# Side-chain swaps in a nanobody designed against a Xanthomonas cupin

The target is a cupin type-2 domain-containing protein from Xanthomonas, possibly represented here by a single domain. Its site spans loops, strands and helices, mixing charged, polar and hydrophobic surfaces.

Target sequence: MPDATDTLDASTSVAAIAALDAPPRTQESSYPPLFAAQMGGRQKRALGEVFGLRNFGVNLTTLAPGARSALRHGHSQQDEFVYIVSGAPSLITNAGEQLLQPGMCVGFRAGDGDAHCLINRSQTVVTYLEVGDRSAGDCVTYPDDDLMLVPVADGQRAYRHKDGTPY

Starting nanobody (VHH): EVQLVESGGGLVQPGGSLRLSCAASGFTFSDYVMSWVRQAPGKGLEWIGRILGSGITFYNPSLKSLVTISRDNSKNTLYLQMNSLRAEDTATYYCATLLYDDDLGQRKDYWGQGTTVTVSS

Structure prediction before any mutation:
């Protein structure tokens, strides 16, 4: 298929939108079923896709009370950045748990091994902006779960048990 | 299986109009941005525009007066209306989408096979 990204005359002069006008995704989690069941109450608006961004993803994400952003995880090749828009999520890292407030931000450099996630332990909705790059060859580790995400053929990634066997 | 199938291409005279359709299946159509892209013979790809599930559109400024993108989410169909066609609008027209899997953190590009529009007297 033609590669549209290298030759497109992008119309970035088109007006900006309110982020809430980007419809939330309805697609369910692609984690293996046991883990997918833990992902209720998370809703993502794929803001980067609105503008056709290709080098990183940008989501506006909401977490209902009790919801989590992801399984606690770390990336080998992809940087992550999070900015808290509203609510008070708990950040879980290798060092423990830290309660966050609106206006706080955090970055996770690829390869540092600091596995992380957000959990909404409060009684109100949490909203945050998340940015993640799309560097190739990325592996994802999940210290608390029998799960890893590894590169496979054709630039895709697949979930595996920690012993490397398929799910 | 994700499929995008364009139709409606053909021969049209200069100054004419044509409506292209793209039938989509295998994904939640209303969740995703859809795009039209064209490739004239011997040229690179040229982005025409994109449309959000909500109906908000973004256009290539050089083509804005000539095209209208719309979608019918109930029919999983994307449309491109082209008016006042010129010889330089001769191209293969593709519909496309980028599906992003939130948990895999991966994008997958899907393109139709294209439909050819020829503008000739």
């Amino acid at each position: 298929m033609p590669d549209a990204t290298d030759t497109l005359d992008a119309s970035t002069s088109v007006a900006a939108i309110a982020a809430l006008d980007a419809p939330p995704r309805t697609q369910e989690s692609s984690y293996p079923p046991l883990f997918a069941a833990q992902m209720g109450g998370r809703q993502k608006r794929a803001l980067g896709e609105v503008f056709g961004l290709r080098n990183f993803g940008v989501n506006l994400t909401t977490l209902a009370p009790g919801a989590r952003s992801a399984l606690r995880h770390g990336h080998s090749q992809q940087d992550e950045f999070v900015y808290i828009v509203s609510g008070a999520p708990s950040l879980i890292t290798n060092a423990g748990e830290q309660l966050l407030q609106p206006g706080m931000c955090v970055g996770f450099r690829a390869g540092d091994g600091d596995a992380h996630c957000l959990i909404n332990r409060s009684q109100t909705v949490v909203t945050y902006l998340e940015v993640g790059d799309r560097s190739a060859g990325d592996c994802v580790t999940y210290p608390d779960d029998d799960l890893m995400l590894v590169p496979v053929a054709d630039g895709q990634r697949a979930y595996r048990h920690k012993d490397g066997t398929p799910y | 299986e994700v499929q995008l199938v364009e139709s409606g291409g053909g021969l049209v005279q200069p100054g004419g109009s044509l409506r292209l359709s793209c039938a989509a299946s295998g994904f939640t159509f209303s969740d995703y941005v859809m795009s039209w892209v064209r490739q004239a013979p011997g040229k690179g790809l040229e982005w025409i525009g994109r449309i959000l599930g909500s109906g908000i559109t973004f256009y290539n400024p050089s083509l804005k007066s000539l095209v209208t993108i719309s979608r019918d989410n109930s029919k999983n169909t994307l449309y491109l209306q082209m008016n006042s066609l010129r010889a330089e609008d001769t191209a293969t027209y593709y519909c496309a989408t980028l599906l992003y899997d939130d948990d895999l953190g991966q994008r997958k590009d899907y393109w139709g096979q294209g439909t050819t529009v020829t503008v000739s007297s």

All structures and binding effects here come from computation rather than experiment. Every swap is in the binder, and each mutant is built on, and compared with, the running best. Numbering is sequential along each chain and follows no antibody scheme.

## p.Leu52Tyr and p.Asp102Tyr

This mutant is far inferior to the starting design by the score. Before the swaps, Leu52 in CDR2 rests against target Val50, and Asp102 in CDR3 against target Lys44. The mutant cannot be placed reliably; either tyrosine might crowd its site.

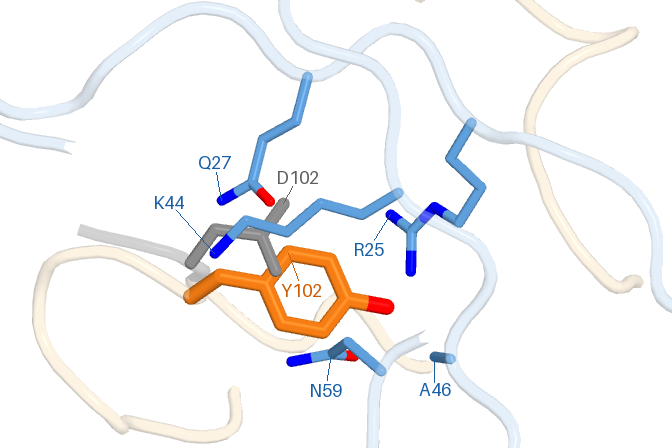
Binder p.Asp102Tyr, with the old side chain gray and the new one orange, near target Arg25, Lys44 and Asn59 in blue. In every panel, a dashed line is a polar contact in that particular model; a bond that most other predictions lack is treated as absent in the text.

## p.Arg50Tyr and p.Ser54His

By the score, these CDR2 swaps are far inferior. Binder Arg50 originally hydrogen-bonds to the backbone of target Val50 and lies against target Phe51, while binder Ser54 only grazes the surface. Tyrosine may lack arginine's reach, but no dependable complex emerges to show which swap matters.

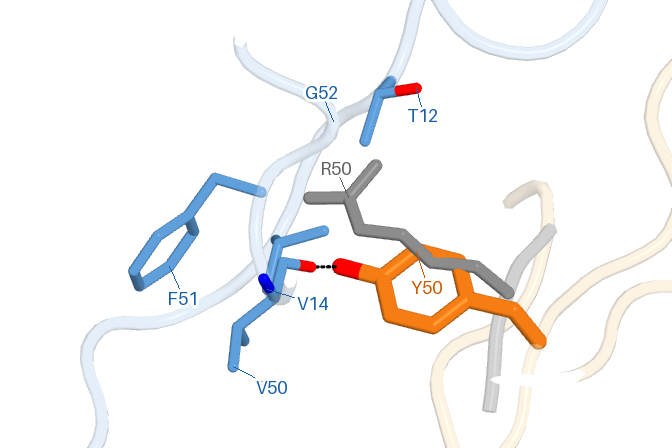
Binder p.Arg50Tyr beside target Val50, Phe51 and Gly52.

## p.Asp31Arg and p.Tyr100Ile

The pair is inferior by the score. Asp31 in CDR1 hydrogen-bonds to target Thr26 and the Thr26 and Gln27 backbone, whereas arginine, unsuited to accepting such bonds, merely brushes that loop. CDR3 position 100 trades target Arg134 for Glu49. The binder also shifts, so the cost cannot be assigned to one swap.

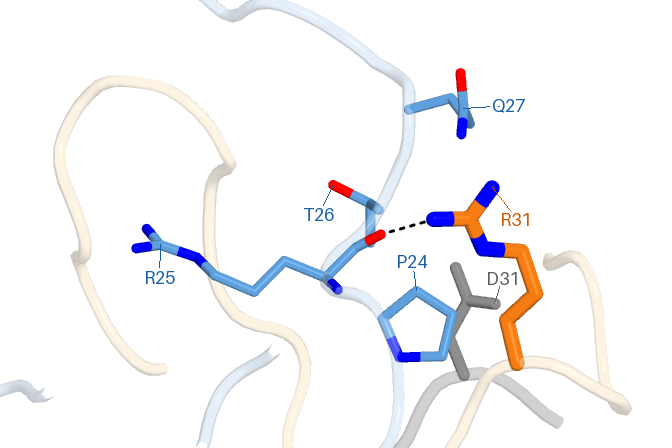
Binder p.Asp31Arg with target Arg25, Thr26 and Gln27.

## p.Tyr59Asn

The score leaves this mutant about level with the running best. Tyr59 in CDR2 has no lasting partner, while asparagine touches target Ser13 and forms a backbone hydrogen bond to it. The added contact brings no evident benefit, and the swap is not kept.

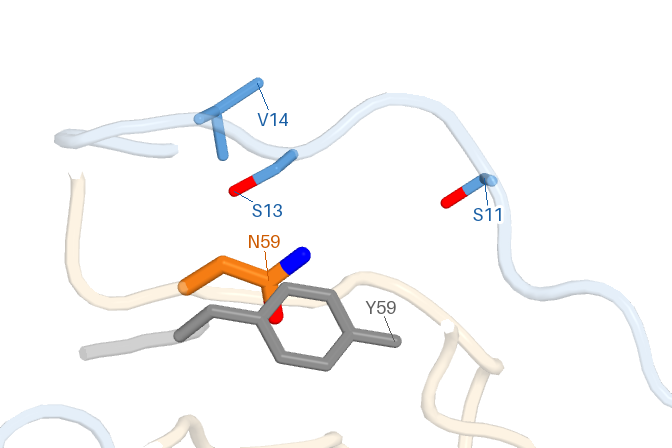
Binder p.Tyr59Asn near target Ser11, Ser13 and Val14.

## p.Tyr59Leu and p.Asp102Lys

Together these swaps are far inferior by the score, and the binder's placement becomes uncertain. Lysine reverses the binder's charge beside target Lys44, which suggests repulsion, although the leucine in CDR2 could also contribute.

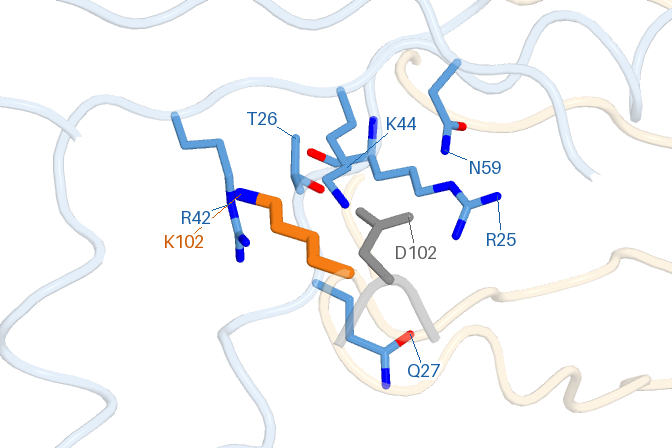
Binder p.Asp102Lys with target Arg25, Arg42 and Lys44.

## p.Thr28Ile and p.Arg50Trp

The score rates this mutant far inferior. Thr28 in CDR1 only skims target Thr26, whereas binder Arg50 engages target Val50 and Phe51. A rigid indole may fit poorly there, but the swaps are not separated and no trustworthy structure results.

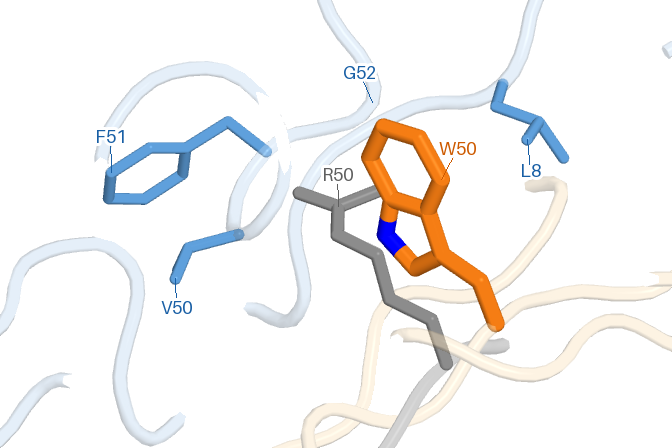
Binder p.Arg50Trp beside target Leu8, Val50 and Phe51.

## p.Phe58Val

This swap is roughly neutral by the score and is not retained. Phe58 in CDR2 covers target Val14, Ala15, Val50 and Phe51; valine hardly reaches target Ser13 and Val14, and the binder moves. The contacts do not explain why losing this packing costs so little.

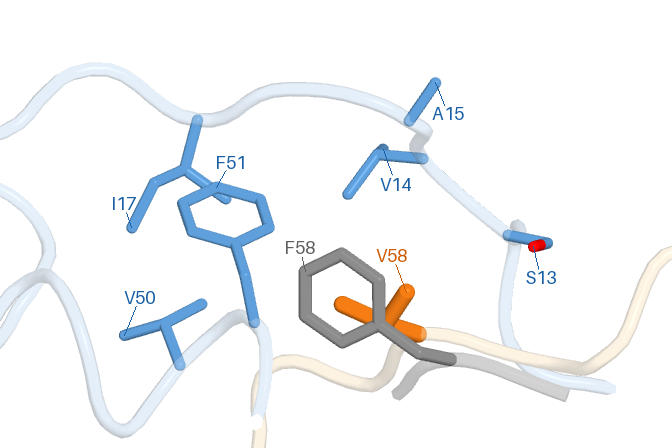
Binder p.Phe58Val with target Val14, Ala15, Val50 and Phe51.

## p.Asp102Asn and p.Arg107Tyr

The result is far inferior by the score. The swaps remove a CDR3 negative charge beside target Lys44 and an arginine that hydrogen-bonds to the backbone of target Leu53. With no reliable docked arrangement, either loss could be responsible.

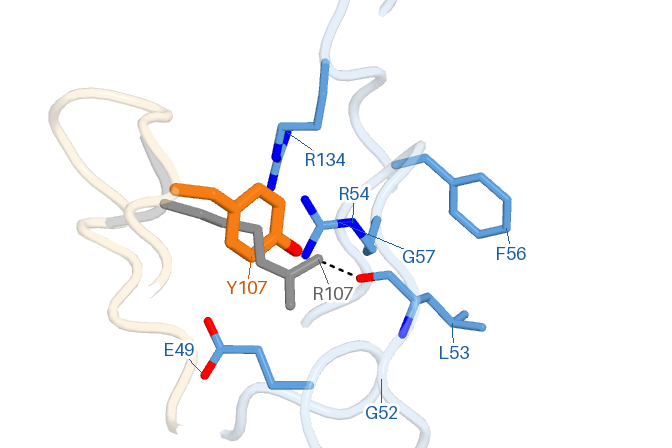
Binder p.Arg107Tyr near target Leu53, Arg54 and Arg134.

## p.Gly105Arg and p.Lys108Thr

This mutant is superior by the score and replaces the starting design as the running best. Gly105 in CDR3 scarcely meets target Arg157. Arginine instead lies along target His75, Gln78 and Gly132, hydrogen-bonding to Gln78 and forming a salt bridge with Glu80. Binder position 108 only brushes target Gln156 before and after. Filling a polar, acidic site probably explains the gain, though the binder shifts and neither swap is tested alone.

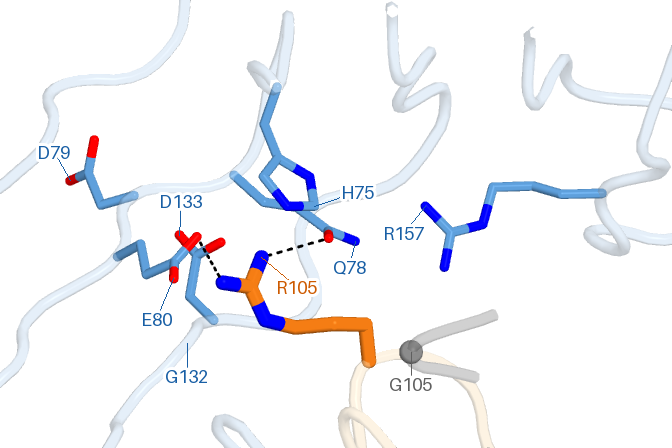
Binder p.Gly105Arg with target His75, Gln78 and Glu80.

## p.Tyr32Ser

By the score, serine is inferior here. Tyr32 in CDR1 hydrogen-bonds to target Gln27, whereas serine makes no persistent contact, presumably because its hydroxyl cannot reach as far. The contacts of binder Asp102 also rearrange.

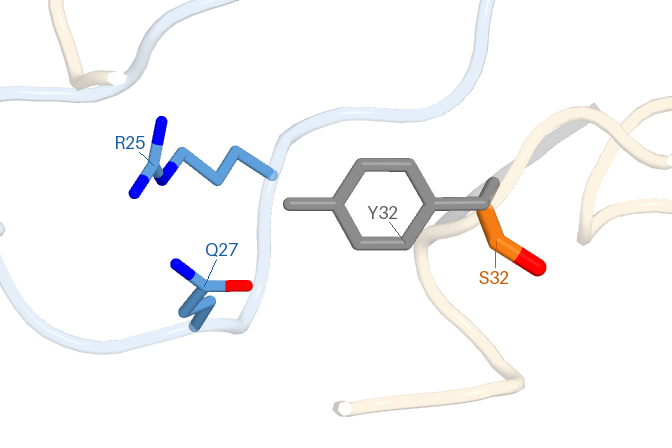
Binder p.Tyr32Ser beside target Arg25 and Gln27.

## p.Asp31Thr and p.Tyr32Thr

The double threonine mutant is far inferior by the score. Both original CDR1 residues hydrogen-bond to the target loop carrying Thr26 and Gln27. Threonine offers neither a carboxylate nor tyrosine's length, which may be why no convincing complex is predicted.

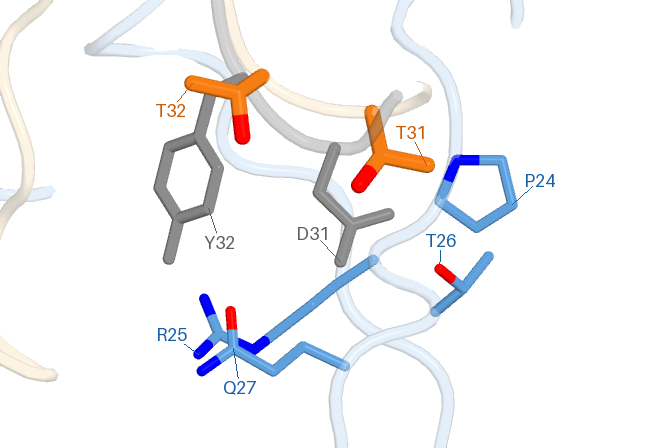
Binder p.Asp31Thr and p.Tyr32Thr, overlaid on the earlier design's pose, with target Arg25, Thr26 and Gln27.

## p.Arg107Ile

Isoleucine is superior by the score and is carried forward. Arg107 in CDR3 forms a salt bridge with target Glu49 and a hydrogen bond to the target Leu53 backbone, but sits near the positive charge of target Arg134. Isoleucine gives up both bonds while still resting against target Arg54 and Arg134, and binder Asp109 gains a salt bridge to target Arg54. Relief of repulsion plausibly outweighs the losses.

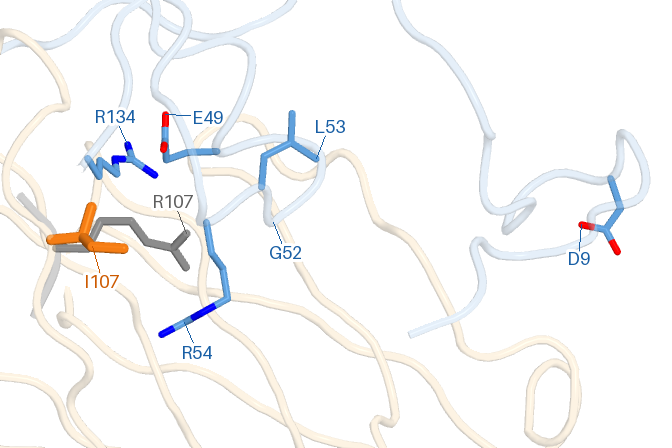
Binder p.Arg107Ile with target Glu49, Arg54 and Arg134.

## p.Asp101Trp

This swap proves far inferior by the score. Asp101 in CDR3 pairs with target Arg157, whereas tryptophan only grazes target Gln27. The binder shifts, and its Asp102 loses hydrogen bonds to target Ser29 and Ser30, suggesting that the bulky ring disturbs the surrounding loop.

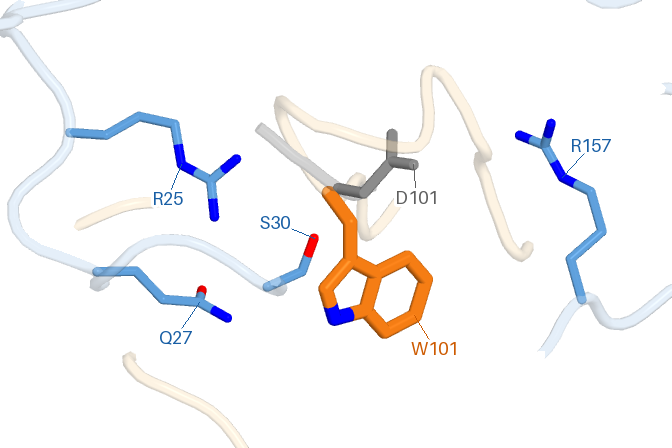
Binder p.Asp101Trp near target Gln27, Ser30 and Arg157.

## p.Leu98Val and p.Asp103Glu

Superior by the score, this CDR3 pair joins the running best. Binder Asp103 has only glancing contacts at this stage; the longer glutamate forms salt bridges with target Arg42 and Lys44, despite approaching target Glu130. Binder position 98 stays marginal, so added reach is the likelier, though unisolated, explanation. Binder Asp101 loses its salt bridge to target Arg157, implying that this bridge is dispensable.

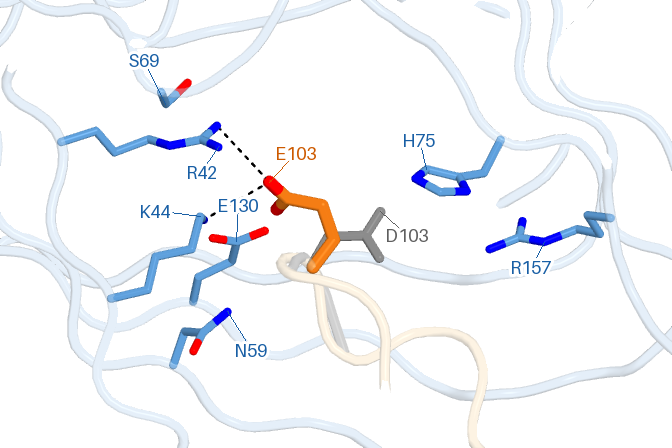
Binder p.Asp103Glu with target Arg42, Lys44 and Glu130.

## p.Leu104Gln and p.Arg105Leu

The score marks this mutant as inferior. Leu104 in CDR3 sits on target Ala46, Gly57, Val58 and Asn59, while glutamine moves to target Leu149, Arg157 and Tyr159 as the binder shifts. Binder Leu105 makes a backbone hydrogen bond to target Arg134 but lacks arginine's bonds to target His75, Gln78 and Glu80. Both swaps may mismatch the original sites.

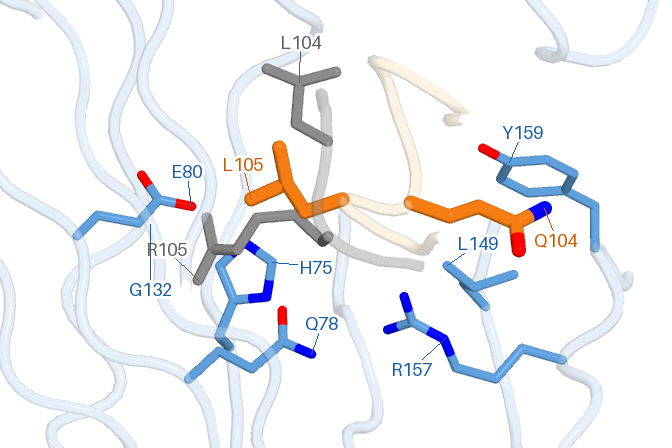
Binder p.Leu104Gln and p.Arg105Leu with target His75, Glu80 and Tyr159.

## p.Ile107Tyr

Tyrosine is inferior to isoleucine by the score. Both lie against target Arg54 and Arg134, although binder Asp102 loses contact with target Lys44 in the mutant. The local contacts do not explain the difference; the larger ring may subtly displace CDR3.

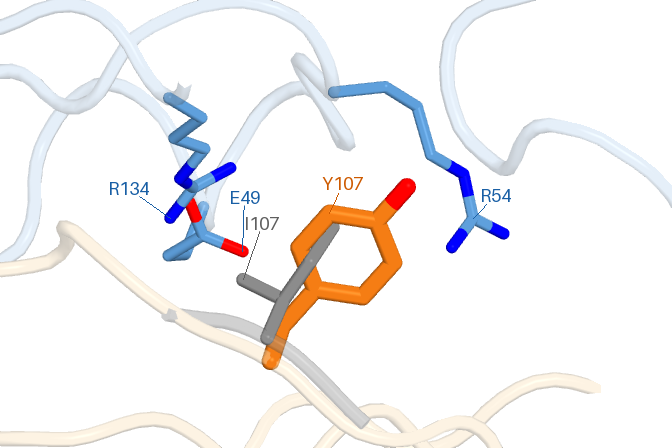
Binder p.Ile107Tyr beside target Glu49, Arg54 and Arg134.

## The design with p.Leu98Val, p.Asp103Glu, p.Gly105Arg, p.Arg107Ile and p.Lys108Thr

The overall best carries these five CDR3 swaps. It is far superior to the start by the score, and its interface is predicted with confidence.

Final sequence: EVQLVESGGGLVQPGGSLRLSCAASGFTFSDYVMSWVRQAPGKGLEWIGRILGSGITFYNPSLKSLVTISRDNSKNTLYLQMNSLRAEDTATYYCATVLYDDELRQITDYWGQGTTVTVSS

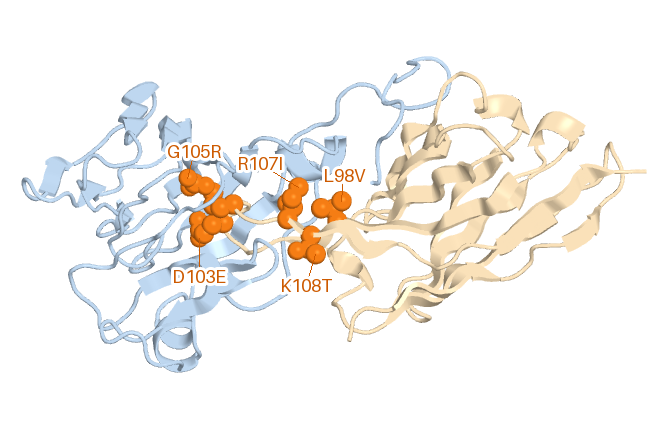
The final complex, with the target pale blue, the binder pale orange and side chains that differ from the start as orange spheres.

The predictions favor a CDR3 that matches each patch of the site. Acidic binder residues at 102 and 103 face target Arg42 and Lys44, leucine at 104 covers the strand surface around target Val58, and arginine at 105 reaches target Glu80. At binder position 107, uncharged isoleucine suits target Arg54 and Arg134 better than arginine or tyrosine does.

Elsewhere, they favor keeping binder Asp31 and Tyr32 as hydrogen-bond partners for the target's Thr26–Gln27 loop, and binder Arg50 against target Val50 and Phe51. Binder positions 58 and 59 each tolerate the single swap tried. The clearest things to avoid are tryptophan at binder position 101 and serine at 32. Replacing binder Asp31, Arg50 or Asp102 also looks unfavorable, although that evidence comes entirely from paired swaps.